# Exploring a nanobody against a RelE/StbE family addiction module toxin

Target sequence: MSYKLVFTKSYEKKLLKFLRKNRNLVEKYEKTIYILEKNPFHPSLRLHKLSGKLRDFHSVSIDMSYRIVIDFIIEDEKIIPINIGSHDEIY

Starting nanobody, numbered sequentially along its chain: QLQLVESGGGLVQAGGSMRLSCAASGSILVYLMGWHRQAPGKQRELVAAIQLRTTNYDDSVKGRFTISRDNTKNTVYLQMNSLKVEDTAVYYCARSFGYDDEDIYWGQGTQVTVSS

This is the structural model for those sequences.
Amino acid sequence: MSYKLVFTKSYEKKLLKFLRKNRNLVEKYEKTIYILEKNPFHPSLRLHKLSGKLRDFHSVSIDMSYRIVIDFIIEDEKIIPINIGSHDEIY
Amino acid sequence: QLQLVESGGGLVQAGGSMRLSCAASGSILVYLMGWHRQAPGKQRELVAAIQLRTTNYDDSVKGRFTISRDNTKNTVYLQMNSLKVEDTAVYYCARSFGYDDEDIYWGQGTQVTVSS
Repeated sequence: MSYKLVFTKSYEKKLLKFLRKNRNLVEKYEKTIYILEKNPFHPSLRLHKLSGKLRDFHSVSIDMSYRIVIDFIIEDEKIIPINIGSHDEIY
Repeated sequence: QLQLVESGGGLVQAGGSMRLSCAASGSILVYLMGWHRQAPGKQRELVAAIQLRTTNYDDSVKGRFTISRDNTKNTVYLQMNSLKVEDTAVYYCARSFGYDDEDIYWGQGTQVTVSS
């Protein structure tokens, strides 16, 4: 069961800003997106619900420091990235 | 090492259409992918570019050319309609991270010849 990634204009601006500051993460990001689209439950993603004001969203890991905040819409088989950054940057 | 391979060029009459393809050996998802062209005796110029959902076109080709991509095939396309003799050039596929990025990967190019 595959999920459709839907990139919004708001997220694209955040993504390009993040990758400009973190050029070394481009390959890791692309691998993360590939895995996320094929199997969002893959263990390497460390998919989990967030807390607090982000409690309706999930996180997937790019690496030890950086993550993608997603809207994980199981019923529609859809994933909408919302934000990207370190723990402090996404809250 | 990233490889970019252009195809689809050839001879076409003015007013005709042609589609160029650029197959990348790696992901193109977040990169600025561009088509450039170089006519004899002229400098290479950007024709069209795509990054994520954003496209950009040189004024000389707006409304006639369309850039697109297929991320699952790591392929970028240039659909060229209403071709003019002035469109005759070698067309090059390029990958960079942005317009100001000096690390540009180039394909070998494909010849497009538009006859009157």

All structures and effects described here come from computation, not from experiment.

## 1. What do R53Q in CDR2 and F97A in CDR3 do together?

They bring a large predicted loss. In the starting binder, R53 hydrogen-bonds to target E12 and the F7 backbone, while F97 lies against target L19, R20, R23 and V26. The mutant cannot be placed reliably, so neither replacement can be singled out.

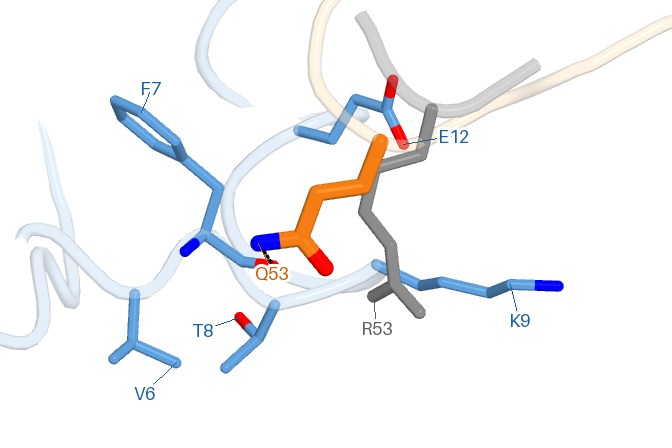
R53Q near target F7 and E12, with the old side chain gray, the new one orange and target residues blue. Only one of the repeated predictions is pictured each time, with dashes for its possible hydrogen bonds; the text goes by what most predictions agree on, which may be fewer bonds.

## 2. What about R53S alone?

It is strongly favored by the calculation and becomes the working design. Serine keeps the backbone hydrogen bond to target E12 and adds another to that residue, while giving up arginine's packing there and its bond to target F7. A small side chain seems to suit this spot.

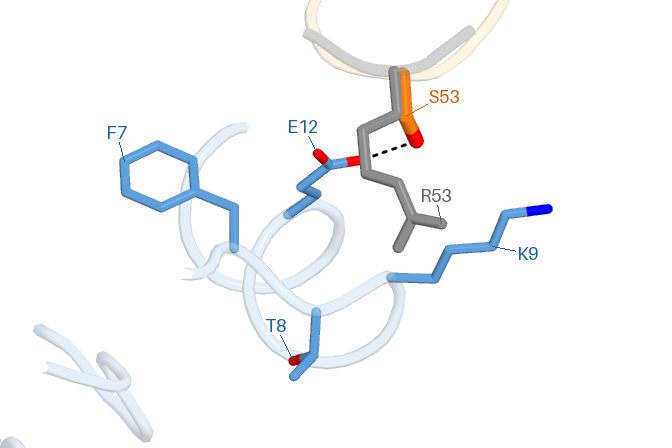
R53S beside target F7, K9 and E12.

## 3. How does L52I in CDR2 fare?

The mutant comes out behind in the prediction. Isoleucine retains leucine's contacts with target F7, E12 and L16 and adds L15. Binder T54 gains a hydrogen bond to target E12, but binder D101 loses its salt bridge to target R23, so the altered branching may disturb the wider fit.

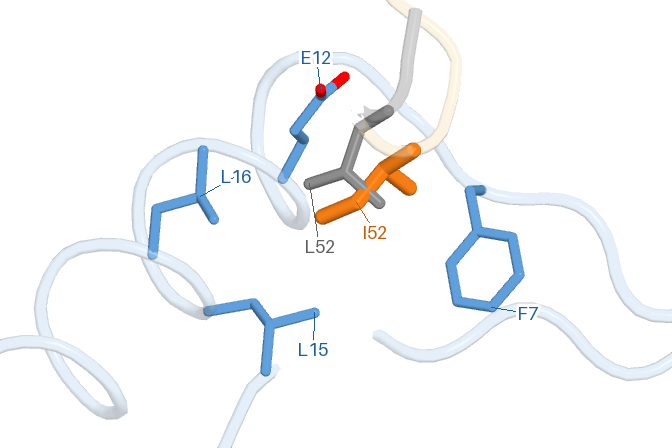
L52I among target F7, E12, L15 and L16.

## 4. What follows from I28N and Y31R in CDR1?

The modelled interaction gets much weaker. Arginine keeps tyrosine's contact with target V26 and pairs with target E30, which the previously unengaged position 28 now grazes. However, the binder shifts and its S27 loses a hydrogen bond to E30, possibly outweighing the new salt bridge.

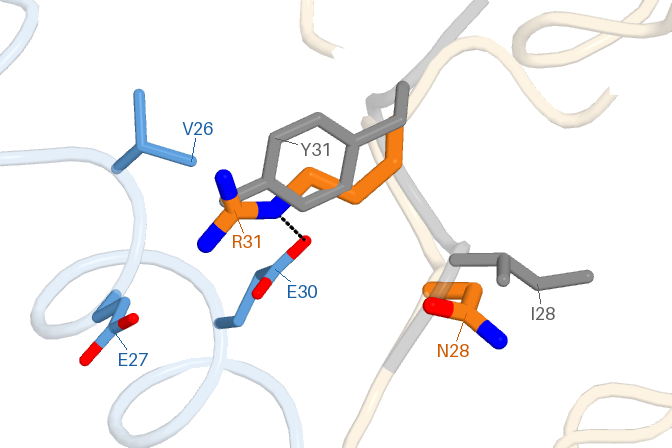
I28N and Y31R near target V26, E27 and E30.

## 5. What happens with F97K and G98F in CDR3?

This pair is expected to enhance affinity and joins R53S in the working design. F98, where glycine had no steady contact, takes over the old ring's packing against target L19, R20 and R23. K97 touches target V26, hydrogen-bonds to the R23 backbone and forms a salt bridge with E27. Binder D100 replaces D101 as the partner of R23. The loop apparently benefits from adding a charge pair while retaining an aromatic anchor.

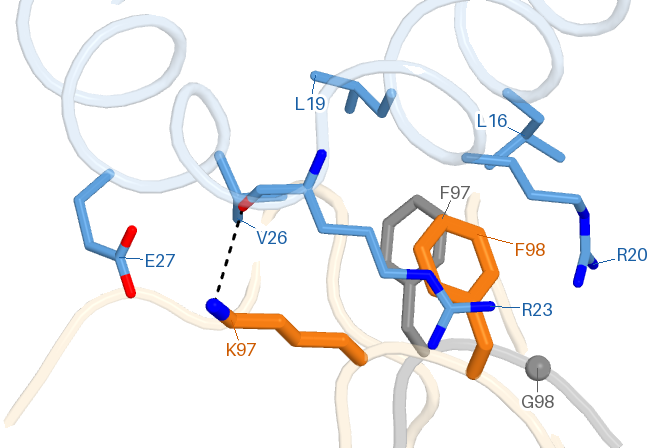
F97K and G98F beside target L19, R20, R23, V26 and E27.

## 6. How do L29V in CDR1 and F98Y in CDR3 fare?

They are disfavored by the calculation. Valine keeps leucine's contact with target I33 and reaches F7, but the backbone bond to target E30 disappears. Tyrosine holds only target R23, letting go of L19 and R20, and binder K97 loses its salt bridge. The added hydroxyl may fit this partly nonpolar patch poorly.

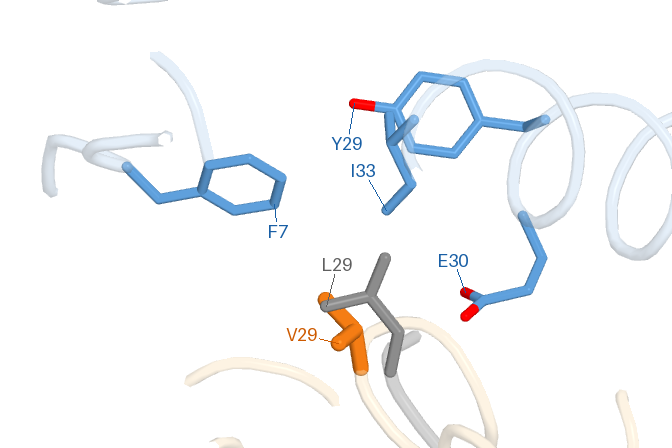
L29V near target F7, E30 and I33.

## 7. What if CDR3 takes K97R and F98N?

The predicted loss is large. Asparagine only brushes target R23, where phenylalanine covered a broad surface. Arginine lacks lysine's salt bridge to target E27 and sits near the like charge of R23, which also loses binder D100. Both lost packing and repulsion could contribute.

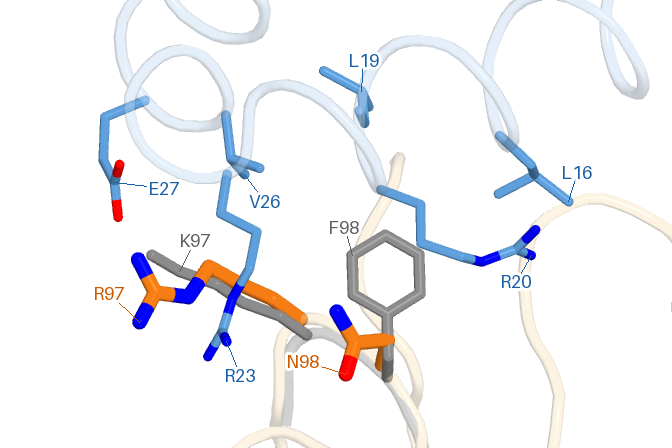
K97R and F98N near target L19, R23 and E27.

## 8. What is the effect of L52Y with S53Q in CDR2?

The mutant falls far behind in the prediction and has no dependable bound structure. L52 had nestled among target F7, E12, L15 and L16, with S53 bonded to E12. Both replacements are bulkier, so crowding is plausible, though no contacts confirm it.

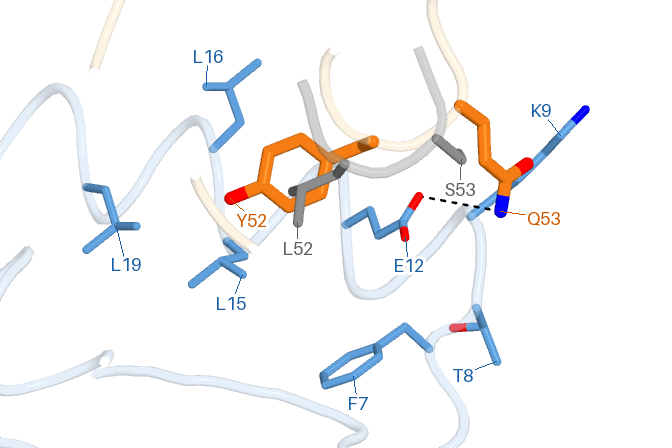
L52Y and S53Q with target F7, E12, L15 and L16.

## 9. Does Y99F in CDR3 matter?

Yes, it is expected to reduce affinity. Tyrosine had no lasting contact, whereas phenylalanine rests on target R23 and V26. Meanwhile, binder V30 and Y31 lose packing with target E30, and binder L52 with target F7. The new contact seems to come at the other loops' expense.

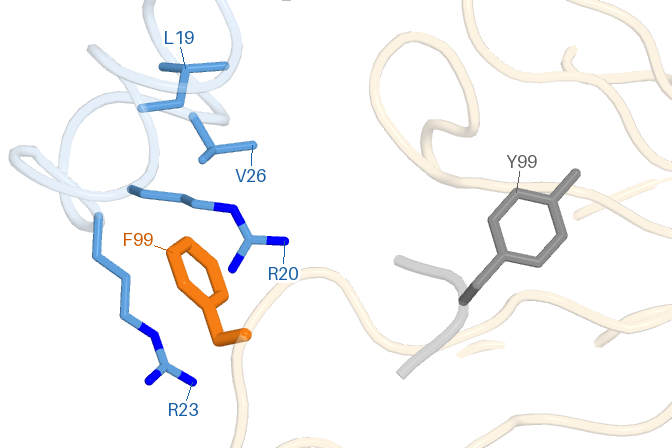
Y99F near target R23 and V26, with the old binder laid onto the new pose.

## 10. What does K97Y do in CDR3?

It weakens the modelled interaction. Tyrosine lies against target L19, R23 and V26 but cannot supply lysine's salt bridge to E27. Binder F98 loses L19 and D100 loses R23, suggesting that the second ring intrudes on its neighbors.

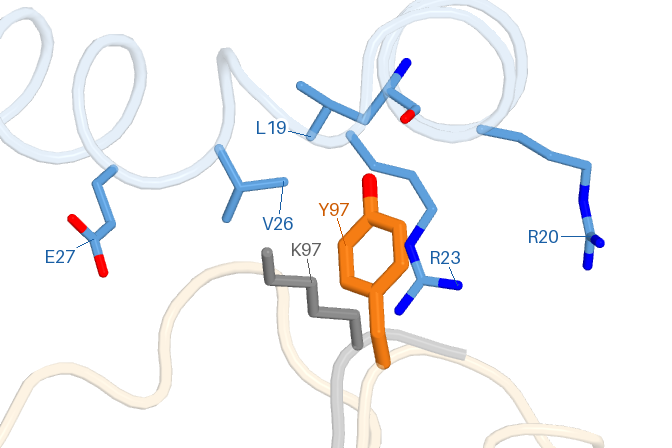
K97Y among target L19, R23, V26 and E27.

## 11. And S53N in CDR2?

The calculation disfavors it. Asparagine packs against target E12 and still hydrogen-bonds to it, but the backbone bond that serine made is gone. A longer side chain may hold the loop less snugly.

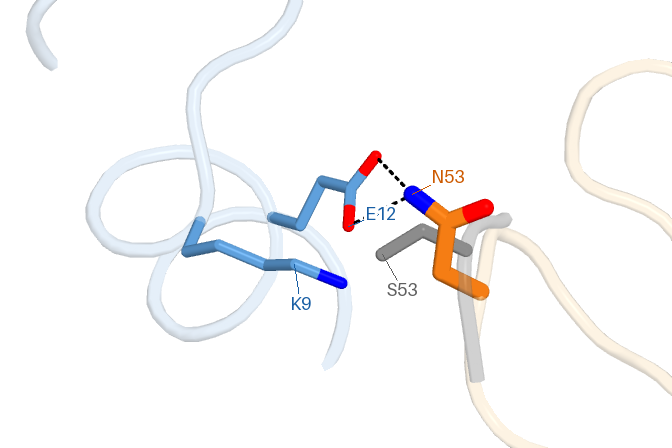
S53N beside target K9 and E12.

## 12. How does S53T combine with K97Y?

Together they are expected to reduce affinity sharply. Threonine keeps serine's bonds to target E12 and adds contacts with target F7 and K9, while tyrosine retains only V26 of lysine's target partners and the CDR3 salt bridges rearrange. K97Y alone cost less, which implicates threonine too, although its contacts do not show why.

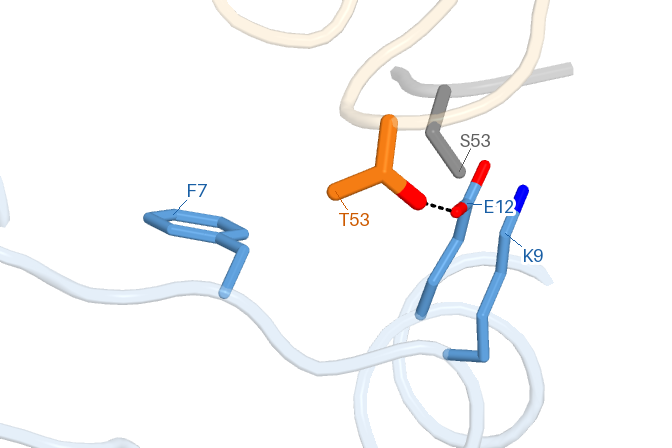
S53T beside target F7, K9 and E12.

## 13. What does L29V do by itself?

The prediction is essentially unchanged, and leucine stays. Valine preserves the contact with target I33 and the backbone bond to target E30, and adds target F7. This points to F98Y, alone or in combination, as the liability in mutant 6.

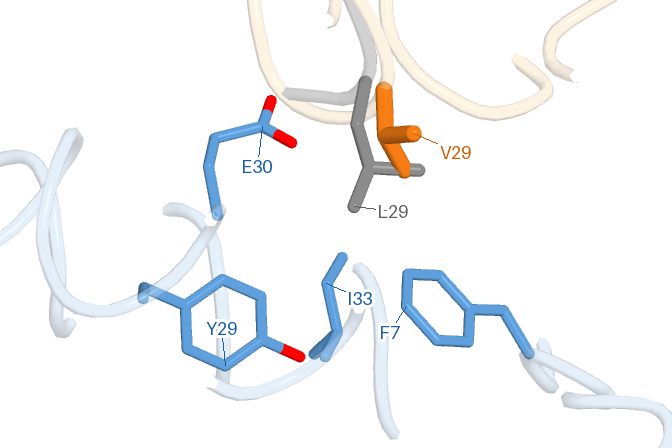
L29V with target F7, E30 and I33.

## 14. What comes of L29F in CDR1 with Q51E in CDR2?

The result is a predicted loss. Glutamate stays on target L16, as glutamine did, and adds a salt bridge to target R20. Phenylalanine touches target F7 and I33, but binder positions 29 and 30 lose their backbone bonds to target E30, and L52 loses F7. The larger ring may displace its neighbors, though its effect is not isolated.

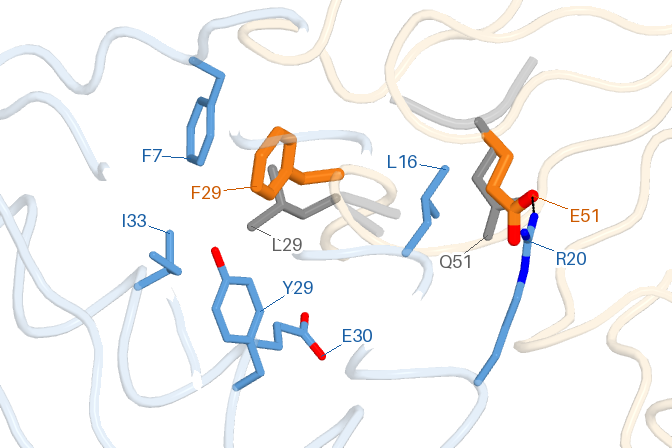
L29F and Q51E near target F7, L16, R20 and I33.

## 15. How does CDR3 respond to K97S and F98I?

The modelled interaction becomes far weaker. Serine keeps none of lysine's contacts, including the salt bridge to target E27. Isoleucine trades the ring's packing against target L19, R20 and R23 for contact with L16 and a backbone bond to R20. Binder D100 also loses its salt bridge. These shorter side chains probably cannot span the same surface.

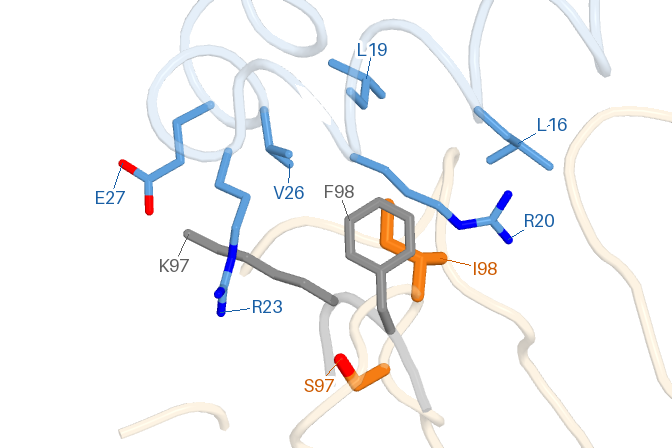
K97S and F98I near target L16, R20, R23 and E27.

## 16. What if CDR2 takes S53G and T54E?

This mutant comes out ahead in the prediction and becomes the working design. Glycine gives up serine's hydrogen bonds to target E12, but binder framework residue R69 now forms a salt bridge there. E54, where threonine had no steady contact, lies on target L16 and pairs with target R20. The two new charge pairs plausibly outweigh the lost bonds and some lost CDR1 contact, though neither replacement can be credited alone.

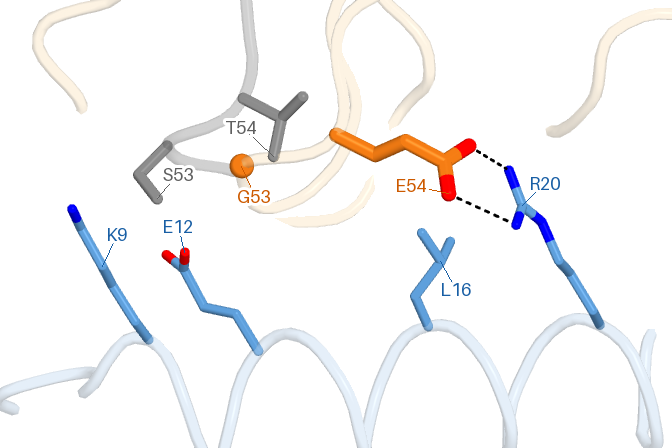
S53G and T54E beside target E12, L16 and R20.

## 17. What about G53P in CDR2 with F98I in CDR3?

They are heavily disfavored by the calculation, which finds no trustworthy placement. Glycine had only skimmed target E12, while F98 covered target L19, R20, R23 and V26. Proline may constrain CDR2 and isoleucine may cover less surface, but both ideas remain conjecture.

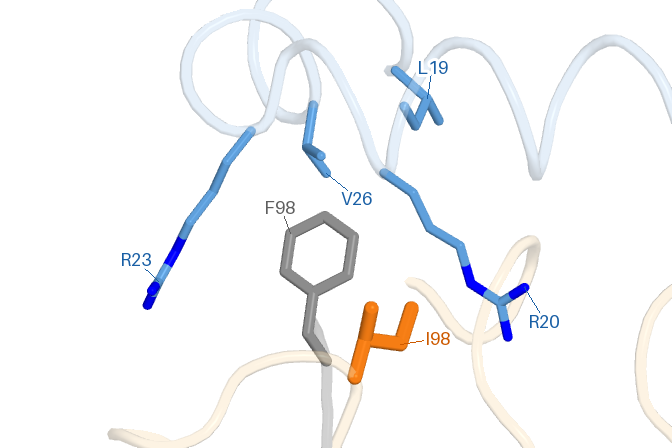
F98I with target L19, R20, R23 and V26.

## 18. How do L29F and Y31N fare in CDR1?

They are expected to reduce affinity. Phenylalanine extends leucine's contact with target F7 to E12 and L15. Asparagine, however, hardly reaches target E30, whereas tyrosine hydrogen-bonded to it and packed against both it and target V26. Losing the tyrosine may cost more than the new ring returns.

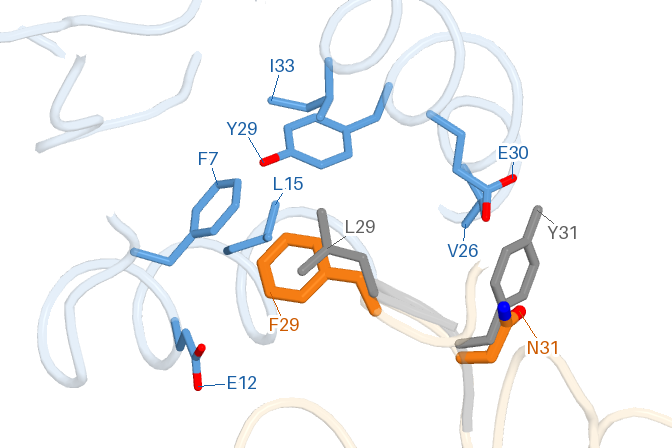
L29F and Y31N near target F7, L15, V26 and E30.

## 19. What does K97R do alone?

It comes out about level in the prediction, so lysine is kept. Arginine maintains the salt bridge to target E27 without lysine's packing against V26 and E27. Positive charge thus appears to matter most here, and F98N looks the likelier problem in mutant 7, although that was an earlier background.

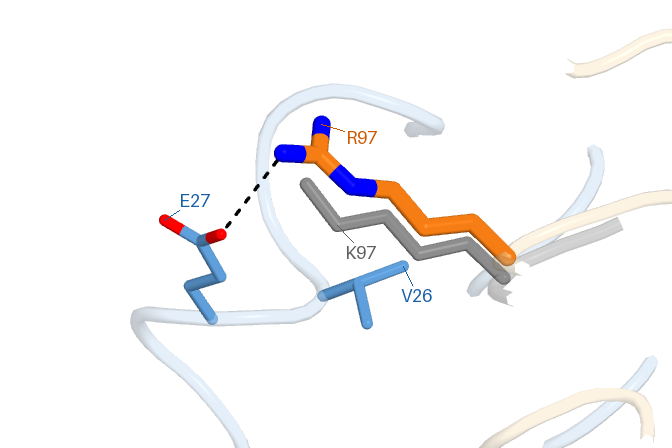
K97R beside target V26 and E27.

## Which design leads overall?

The best design carries R53G, T54E, F97K and G98F, a large predicted gain over the start, and its interface is modelled with confidence.

Final sequence: QLQLVESGGGLVQAGGSMRLSCAASGSILVYLMGWHRQAPGKQRELVAAIQLGETNYDDSVKGRFTISRDNTKNTVYLQMNSLKVEDTAVYYCARSKFYDDEDIYWGQGTQVTVSS

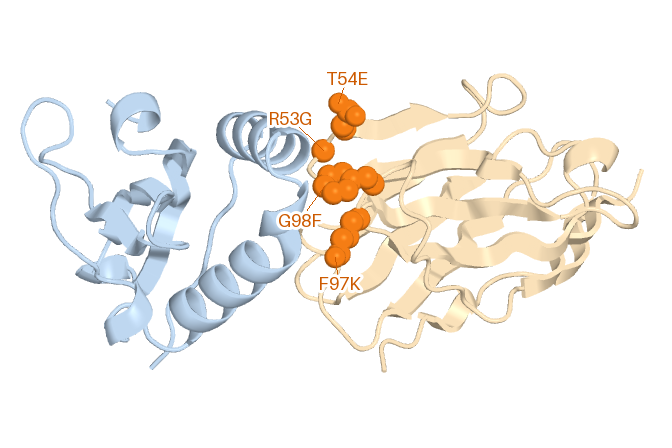
The final complex, with the target pale blue, the binder pale orange and side chains that differ from the start as orange spheres.

## What does this target want from a binder?

The predictions favor nonpolar packing along the target's helices, bordered by complementary charges. Binder F98 supplies a ring for target L19, R20, R23 and V26, and binder L52 fits against target E12, L15 and L16. In CDR1, V30 meets target L19 and Y29, Y31 meets target V26 and E30, and either leucine or valine serves at binder position 29.

Around this core, the favored design pairs binder E54 with target R20, binder R69 with target E12, binder D100 with target R23, and lysine or arginine at binder position 97 with target E27. Position 53 does best when small, as serine or as glycine alongside E54.

The calculations argue against bulk at binder position 53, isoleucine at 52, phenylalanine at 99 and removing the charge at 97. Every mutant that replaces Y31 or F98 also falls behind, though always with a second replacement. A new contact often fails to give a predicted gain when established ones are lost elsewhere.